Interviewer: The site centres on a phenylalanine, beside a tryptophan in a helix of the target, the receiver domain of a Natronococcus response regulator. The binder has two helices and 69 residues.

Target: MGTVTASESTNILLVEDNPGDVTLVREAFDEVADDVRIDTVPDGDEAMRVLSERRETGTLPDILLLDLNVPGMHGLELLESLQKSPELTAIPVIVLTCSDDETDIAESYNRRANAYLTKPDSSDGFVSLAQAVDEFWLRTAKLPTAPAV

Starting binder: MSPEERRARRAELARRMREIQAEERAETAYYERRMGEGYTEELHQEYLRVLDAFAAEQVRVFQEAEALR

A model of the two together, with the target as the first chain:
Amino acid sequence: MGTVTASESTNILLVEDNPGDVTLVREAFDEVADDVRIDTVPDGDEAMRVLSERRETGTLPDILLLDLNVPGMHGLELLESLQKSPELTAIPVIVLTCSDDETDIAESYNRRANAYLTKPDSSDGFVSLAQAVDEFWLRTAKLPTAPAV
Amino acid sequence: MSPEERRARRAELARRMREIQAEERAETAYYERRMGEGYTEELHQEYLRVLDAFAAEQVRVFQEAEALR
């Protein structure tokens, strides 16, 4: 059973096994938004388990941030697996990874990734990335629209 | 393009993204209801094609916005 707090906050599921990168992502979103909750799993197998559980409880994340380079089920395989369930297919997926390989980029989009972002090399870069994700992918249903001109 | 024009265009793209995502949520709800009333593989494939179209447009909107940052 969800709470009013759960329905008011945005949930990100972060698939990332590097604790330094987890910290950078958490700190970046803490700086740009107060109402974002980030849950972290270290690999694709755990991601699928958590997503399956949350589908059953109606608490699916609003967005998935995915590092392709995680142990176990690779990120591309996770993307493929999401396609097998209508509820999971609808979750936006932002790939956030060190790889800039053209094959990884193409394979991600072929599997319905919504964006492919290369990990920045600075904490300011992570803040800028979090600002873009927040602006374009989070709070879209909750953002007020300015009156039309 | 001036910095002011870039900011204005990015804001427009953000509004466009919100519209696309609202339309997608409505379509998702529609197809989930339809499949709950009577699942067919044809209906599931129709839904996936609709999702593909939304994803492609979202990719284009976000890529343009990122080029303007």

How do they meet?

Designer: All structures and binding effects here are computed predictions, not experimental results. That phenylalanine, the target's F136, is surrounded by binder L13, A14 and M17 from the first helix and F62 and A65 from the second. Further along, the binder reaches target P86 and T89.

Interviewer: Binder R10 forms a salt bridge with target E135, and A65 touches F136. What about R10→N with A65→S?

Designer: Predicted binding is weaker. N10 hydrogen-bonds to E135, and both new residues touch F136. Losing the charge pair may matter, but either mutation could be responsible.

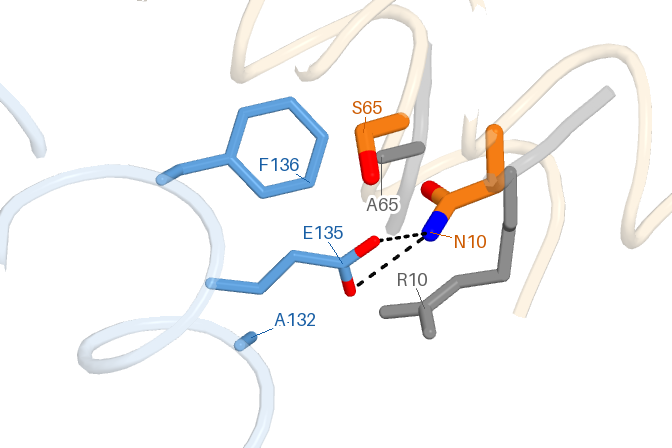
R10→N and A65→S near target E135 and F136, with old side chains gray, new ones orange and target residues blue. These views use one predicted model apiece and draw its polar contacts as dashes; the text counts only contacts that most of the models share.

Interviewer: Binder A14 lies against target E135 and F136. And A14→V?

Designer: Predicted affinity falls sharply. Valine keeps both contacts, but binder F62 loses target W137, and binder R69 loses a hydrogen bond to S128. The branched side chain probably wedges the surfaces apart.

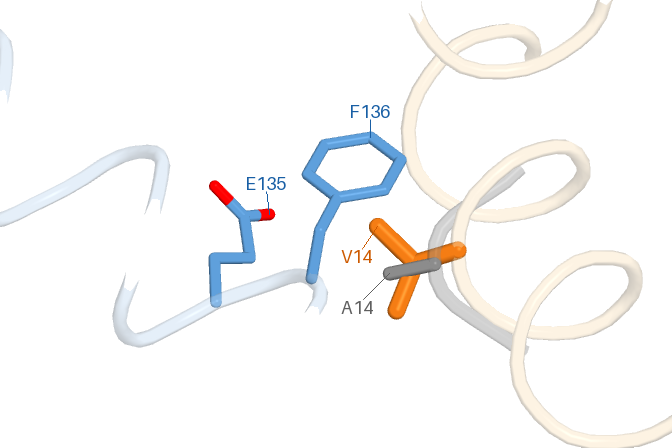
A14→V beside target E135 and F136.

Interviewer: In the second helix, L51 rests on target T89. What does L51→M do?

Designer: It is predicted to be neutral, so leucine stays. Methionine adds target A90, but binder E32 now sits near the like-charged E87, which may offset any gain.

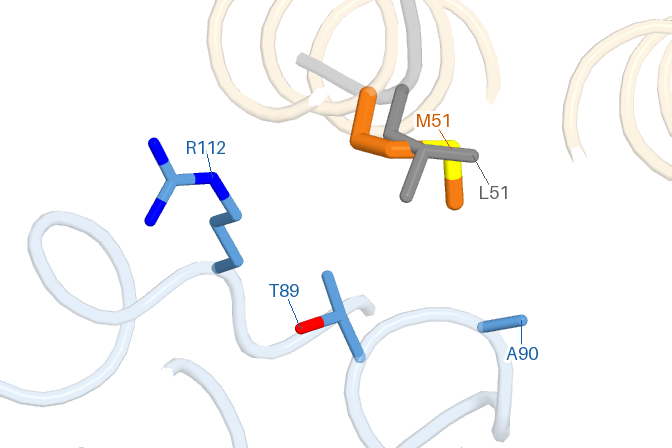
L51→M with target T89, A90 and R112.

Interviewer: Back at the salt bridge with target E135, how does R10→K fare?

Designer: This mutant is a poorer predicted binder, although lysine keeps the bridge and touches F136. Charge alone seems insufficient; arginine's reach and broad tip may fit better than lysine or asparagine.

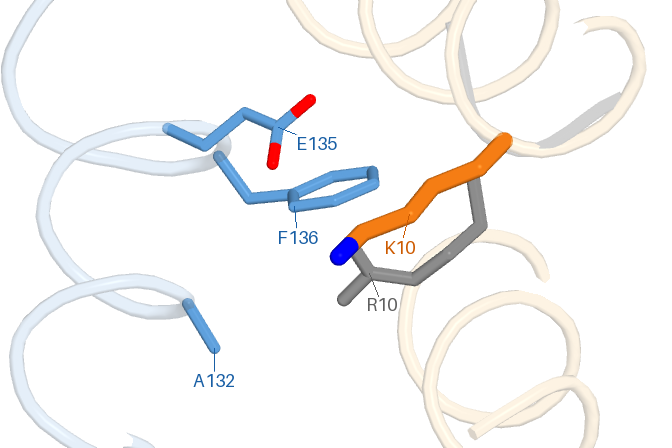
R10→K near target A132, E135 and F136.

Interviewer: Binder R18 leans on target T140 and L143. What happens with R18→M?

Designer: It is predicted to impair binding. The binder docks differently, with M18 against target L24, F126 and the D121 to S123 stretch. The greasier side chain may favor another patch.

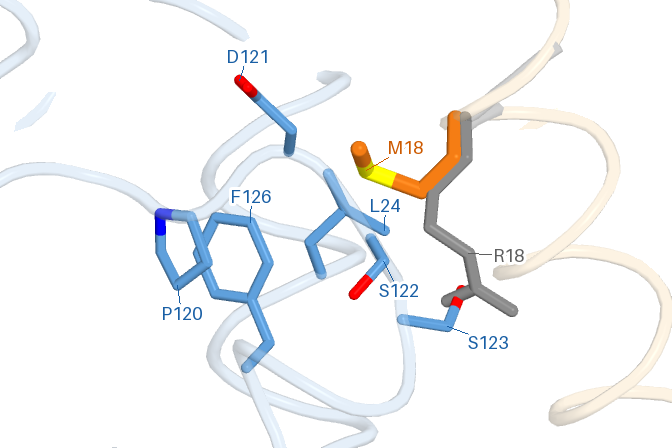
R18→M near target L24, D121 and F126, with the old binder laid onto the mutant's pose.

Interviewer: Binder L48 touches target T89, while Q58 hydrogen-bonds to N114 and touches W137. What of L48→V with Q58→Y?

Designer: Predicted binding is much weaker, and no reliable binding arrangement emerges. Valine may fall short or tyrosine may crowd its neighbours; the two can't be separated.

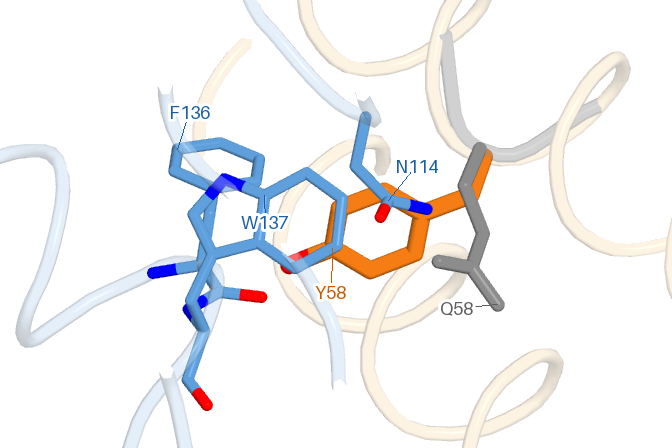
Q58→Y near target N114, F136 and W137, overlaid on the parent's pose.

Interviewer: Next to Q58, binder V59 contacts target Y109 and N114. How about Q58→D with V59→M?

Designer: The pair is predicted to be strongly deleterious, and the binder's placement becomes uncertain. A charge beside W137 could be costly, as could methionine's extra length.

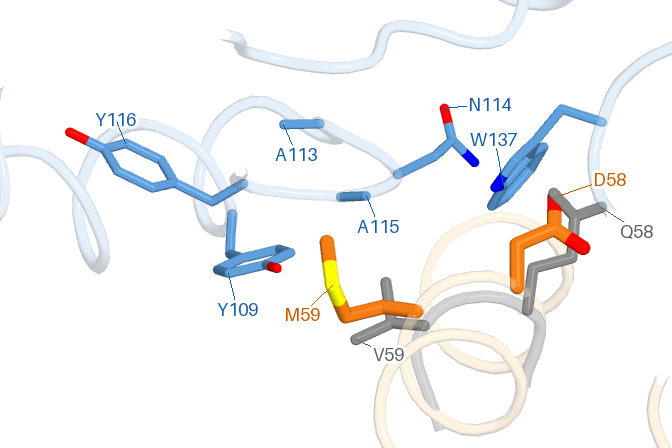
Q58→D and V59→M near target Y109, N114 and W137, overlaid on the parent's pose.

Interviewer: Binder Q21 hydrogen-bonds to target T140 and the F136 backbone. And Q21→R?

Designer: Predicted affinity rises, and this becomes the parent sequence. Arginine keeps the T140 bond, switches to the W137 backbone, and lies along W137 and A141. Binder R25 also gains a bond to the K142 backbone. The longer reach plausibly helps engage this loop.

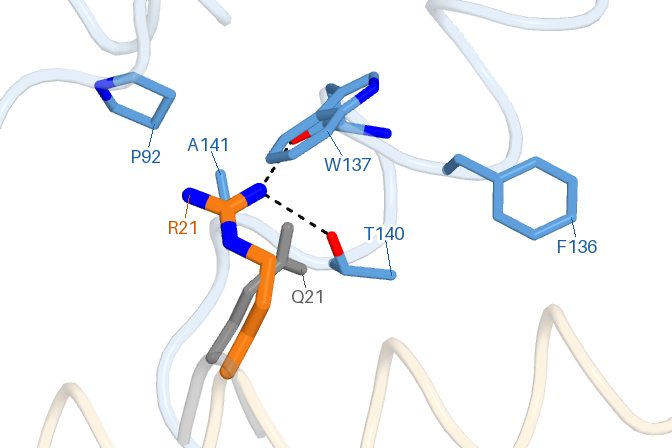
Q21→R among target F136, W137, T140 and A141.

Interviewer: Binder F62 contacts target A115, L117, A132, F136 and W137. What follows from F62→A?

Designer: The mutant is a far poorer predicted binder, with no dependable pose. The ring presumably fills a hydrophobic hollow that a methyl group leaves empty.

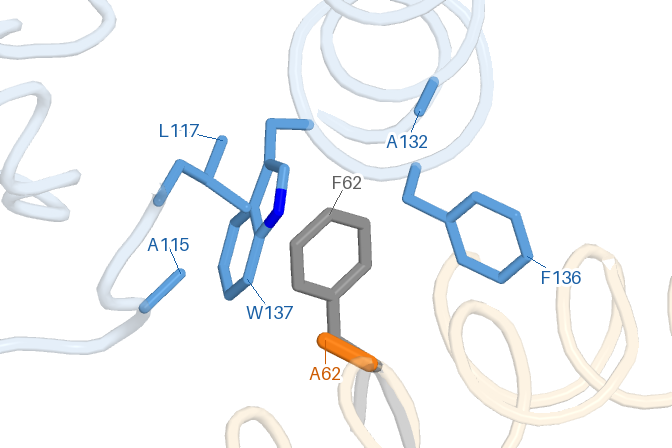
F62→A among target A115, L117, A132, F136 and W137, overlaid on the parent's pose.

Interviewer: Binder T28 and E32 make no lasting contact with the target. What do T28→I and E32→F do?

Designer: Together they are predicted to improve binding, and both enter the parent sequence. I28 meets target A90, and F32 covers P86 and E87, though the A141 and K142 contacts just gained disappear. Added nonpolar packing and the removal of an acid near E87 could both contribute.

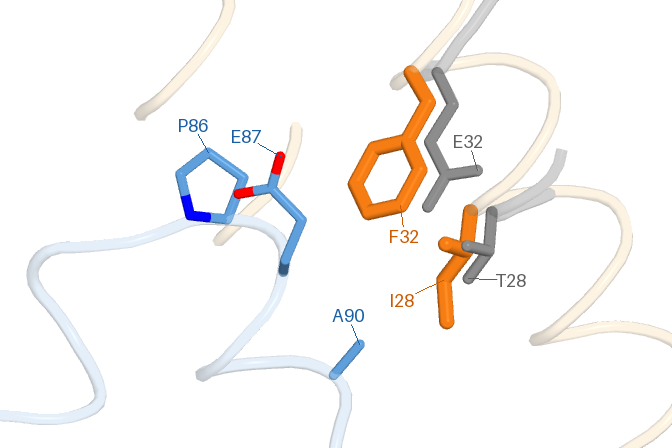
T28→I and E32→F by target P86, E87 and A90.

Interviewer: Binder R21 now touches and hydrogen-bonds to target W137 and T140. What about reverting it, R21→Q?

Designer: Predicted binding is stronger, so glutamine returns to the parent sequence. It bonds to the F136 backbone and touches T140. Binder R25 gains contact with A141, while Q58 loses its N114 bond and F62 loses L117. The contacts don't clearly explain the reversal, but the preference here apparently depends on positions 28 and 32.

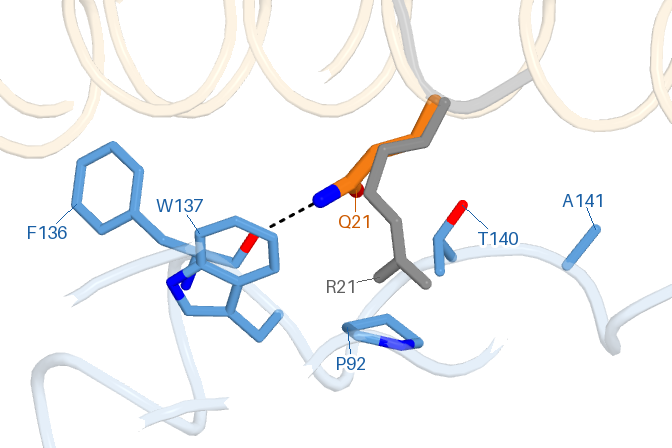
R21→Q among target F136, W137, T140 and A141.

Interviewer: In this parent, binder A29 touches target P144. And A29→S?

Designer: Predicted affinity is essentially unchanged, and alanine stays. Serine keeps the contact, probably being small enough for the same space.

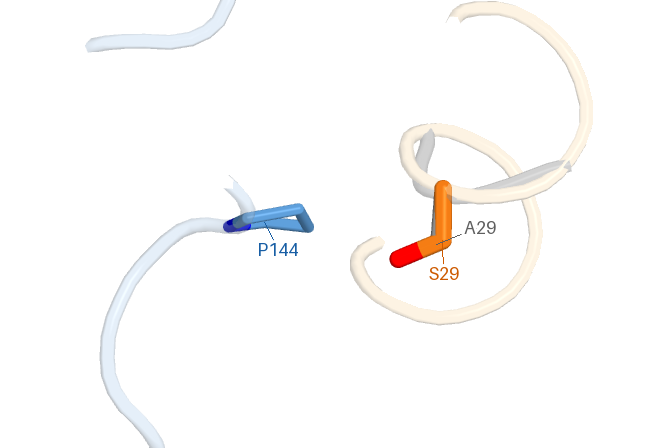
A29→S beside target P144.

Interviewer: Binder R25 bonds to the target's A141 backbone and lies along L143 and P144. F32 now spans P86, E87 and P144 through A146. What of R25→Y with F32→D?

Designer: Predicted affinity drops steeply. Y25 makes no stable contact, D32 sits near the like-charged E87, and binder I28 and A29 both lose P144. The hold on the target's tail seems to give way, through either mutation or both.

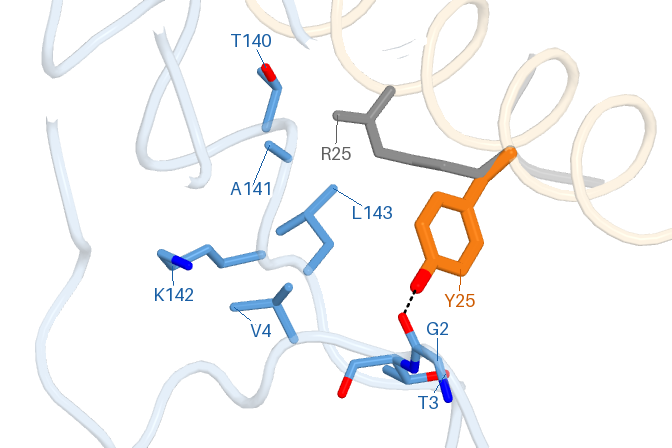
R25→Y near target T140, A141, K142 and L143.

Interviewer: Binder Y47 rests on target P86 and bonds to its backbone, and D52 pairs with R112. How do Y47→G and D52→T fare?

Designer: They are predicted to impair binding severely, leaving no convincing pose. Both interactions are probably lost, and glycine may also loosen the helix, so the blame can't be assigned.

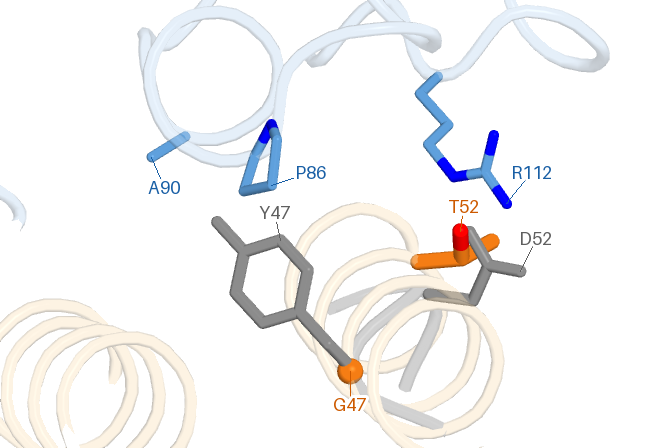
Y47→G and D52→T near target P86, A90 and R112, overlaid on the parent's pose.

Interviewer: Binder Q21 has its bond to the F136 backbone and its T140 contact. What does Q21→M give?

Designer: Predicted binding is about the same, so glutamine remains. Methionine touches target W137 and T140, and the Q58 bond to N114 and the F62 contact with L117 return. Packing can apparently compensate for the lost hydrogen bond.

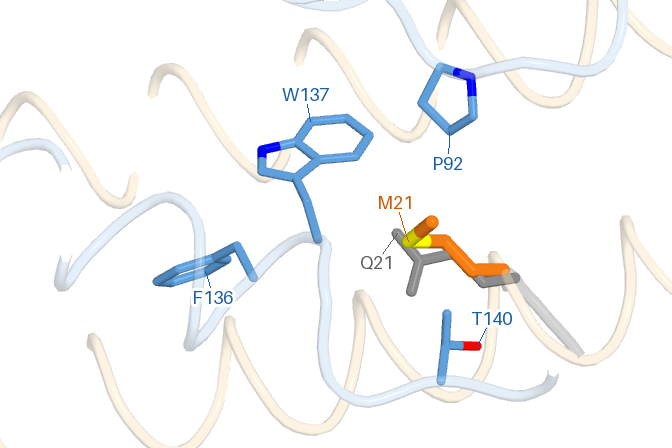
Q21→M near target F136, W137 and T140.

Interviewer: Binder F32 bridges target P86 and E87 to the tail. And F32→V?

Designer: That mutation is predicted to be deleterious. Valine keeps P86 and E87 but misses P144 through A146, and binder R25 slips off L143 and P144. Hydrophobicity alone seems inadequate without the ring's reach.

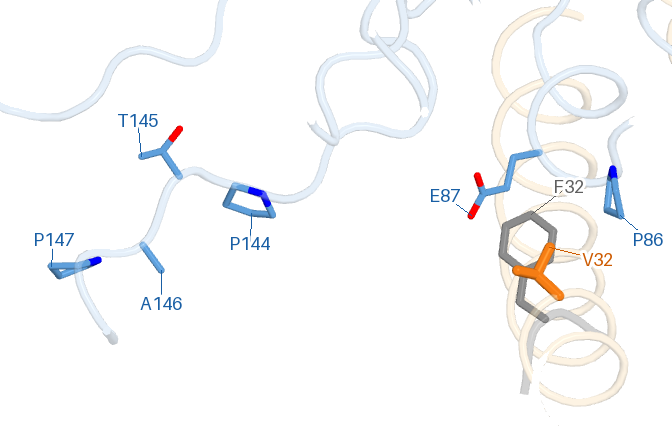
F32→V between target P86 and E87 and the P144 to P147 stretch.

Interviewer: Take that same bridging F32, and D52 with its salt bridge to target R112. What about F32→Y with D52→E?

Designer: Predicted binding is far weaker, and the binder finds no trustworthy position. Both changes are conservative, but the hydroxyl may lack room, or the longer acid may misalign with R112.

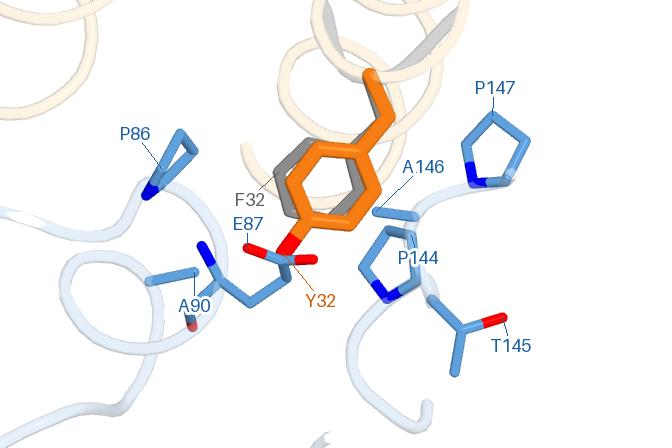
F32→Y near target P86, E87 and P144, overlaid on the parent's pose.

Interviewer: Binder I28 sits against target A90 and P144. What happens with I28→R?

Designer: Predicted affinity falls greatly, with no well-defined complex. A long, charged side chain probably fits badly between those nonpolar residues.

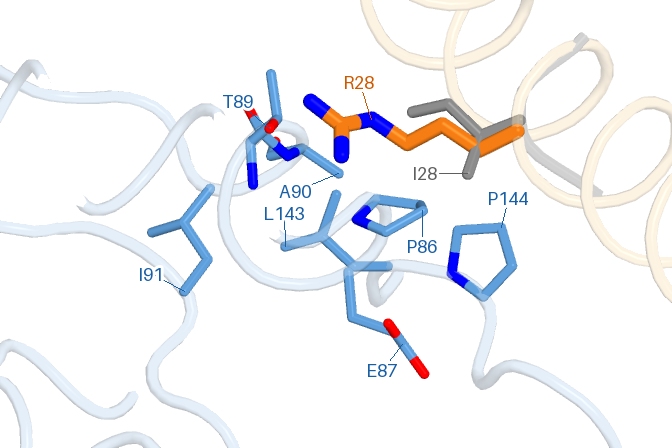
I28→R near target A90, L143 and P144, overlaid on the parent's pose.

Interviewer: Which design comes out best overall?

Designer: The one carrying just T28→I and E32→F. It is a far better predicted binder than the start, with a confidently modelled interface.

Final binder: MSPEERRARRAELARRMREIQAEERAEIAYYFRRMGEGYTEELHQEYLRVLDAFAAEQVRVFQEAEALR

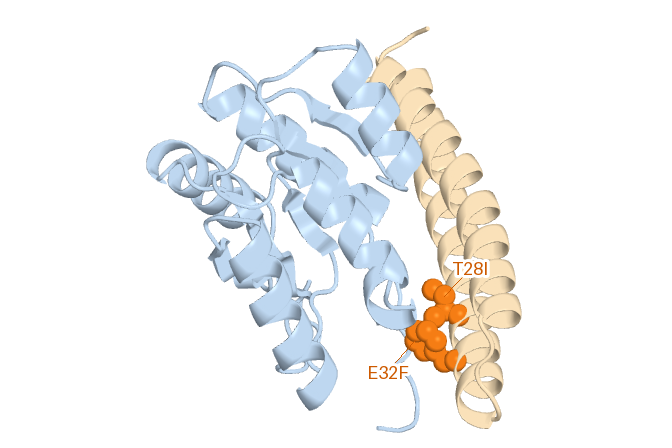
The final complex, target pale blue and binder pale orange, with side chains that differ from the start as orange spheres.

Interviewer: So what does this target want from a binder?

Designer: The predictions favor two hydrophobic anchors. Around target F136 and W137, they favor a large ring at binder position 62, a small alanine at 14, and arginine at 10 to pair with E135. Between the target's P86 to A90 patch and its tail, they favor isoleucine at 28 and phenylalanine at 32. R18 is worth keeping, as are R25, Y47, L48, D52, Q58 and V59, though those six are changed only in pairs. There is latitude at 29 and 51, and position 21 accepts glutamine or methionine once both anchors are present. The predictions argue against extra bulk at 14, smaller side chains at 32 or 62, a positive charge at 28, and probably an acid facing target E87.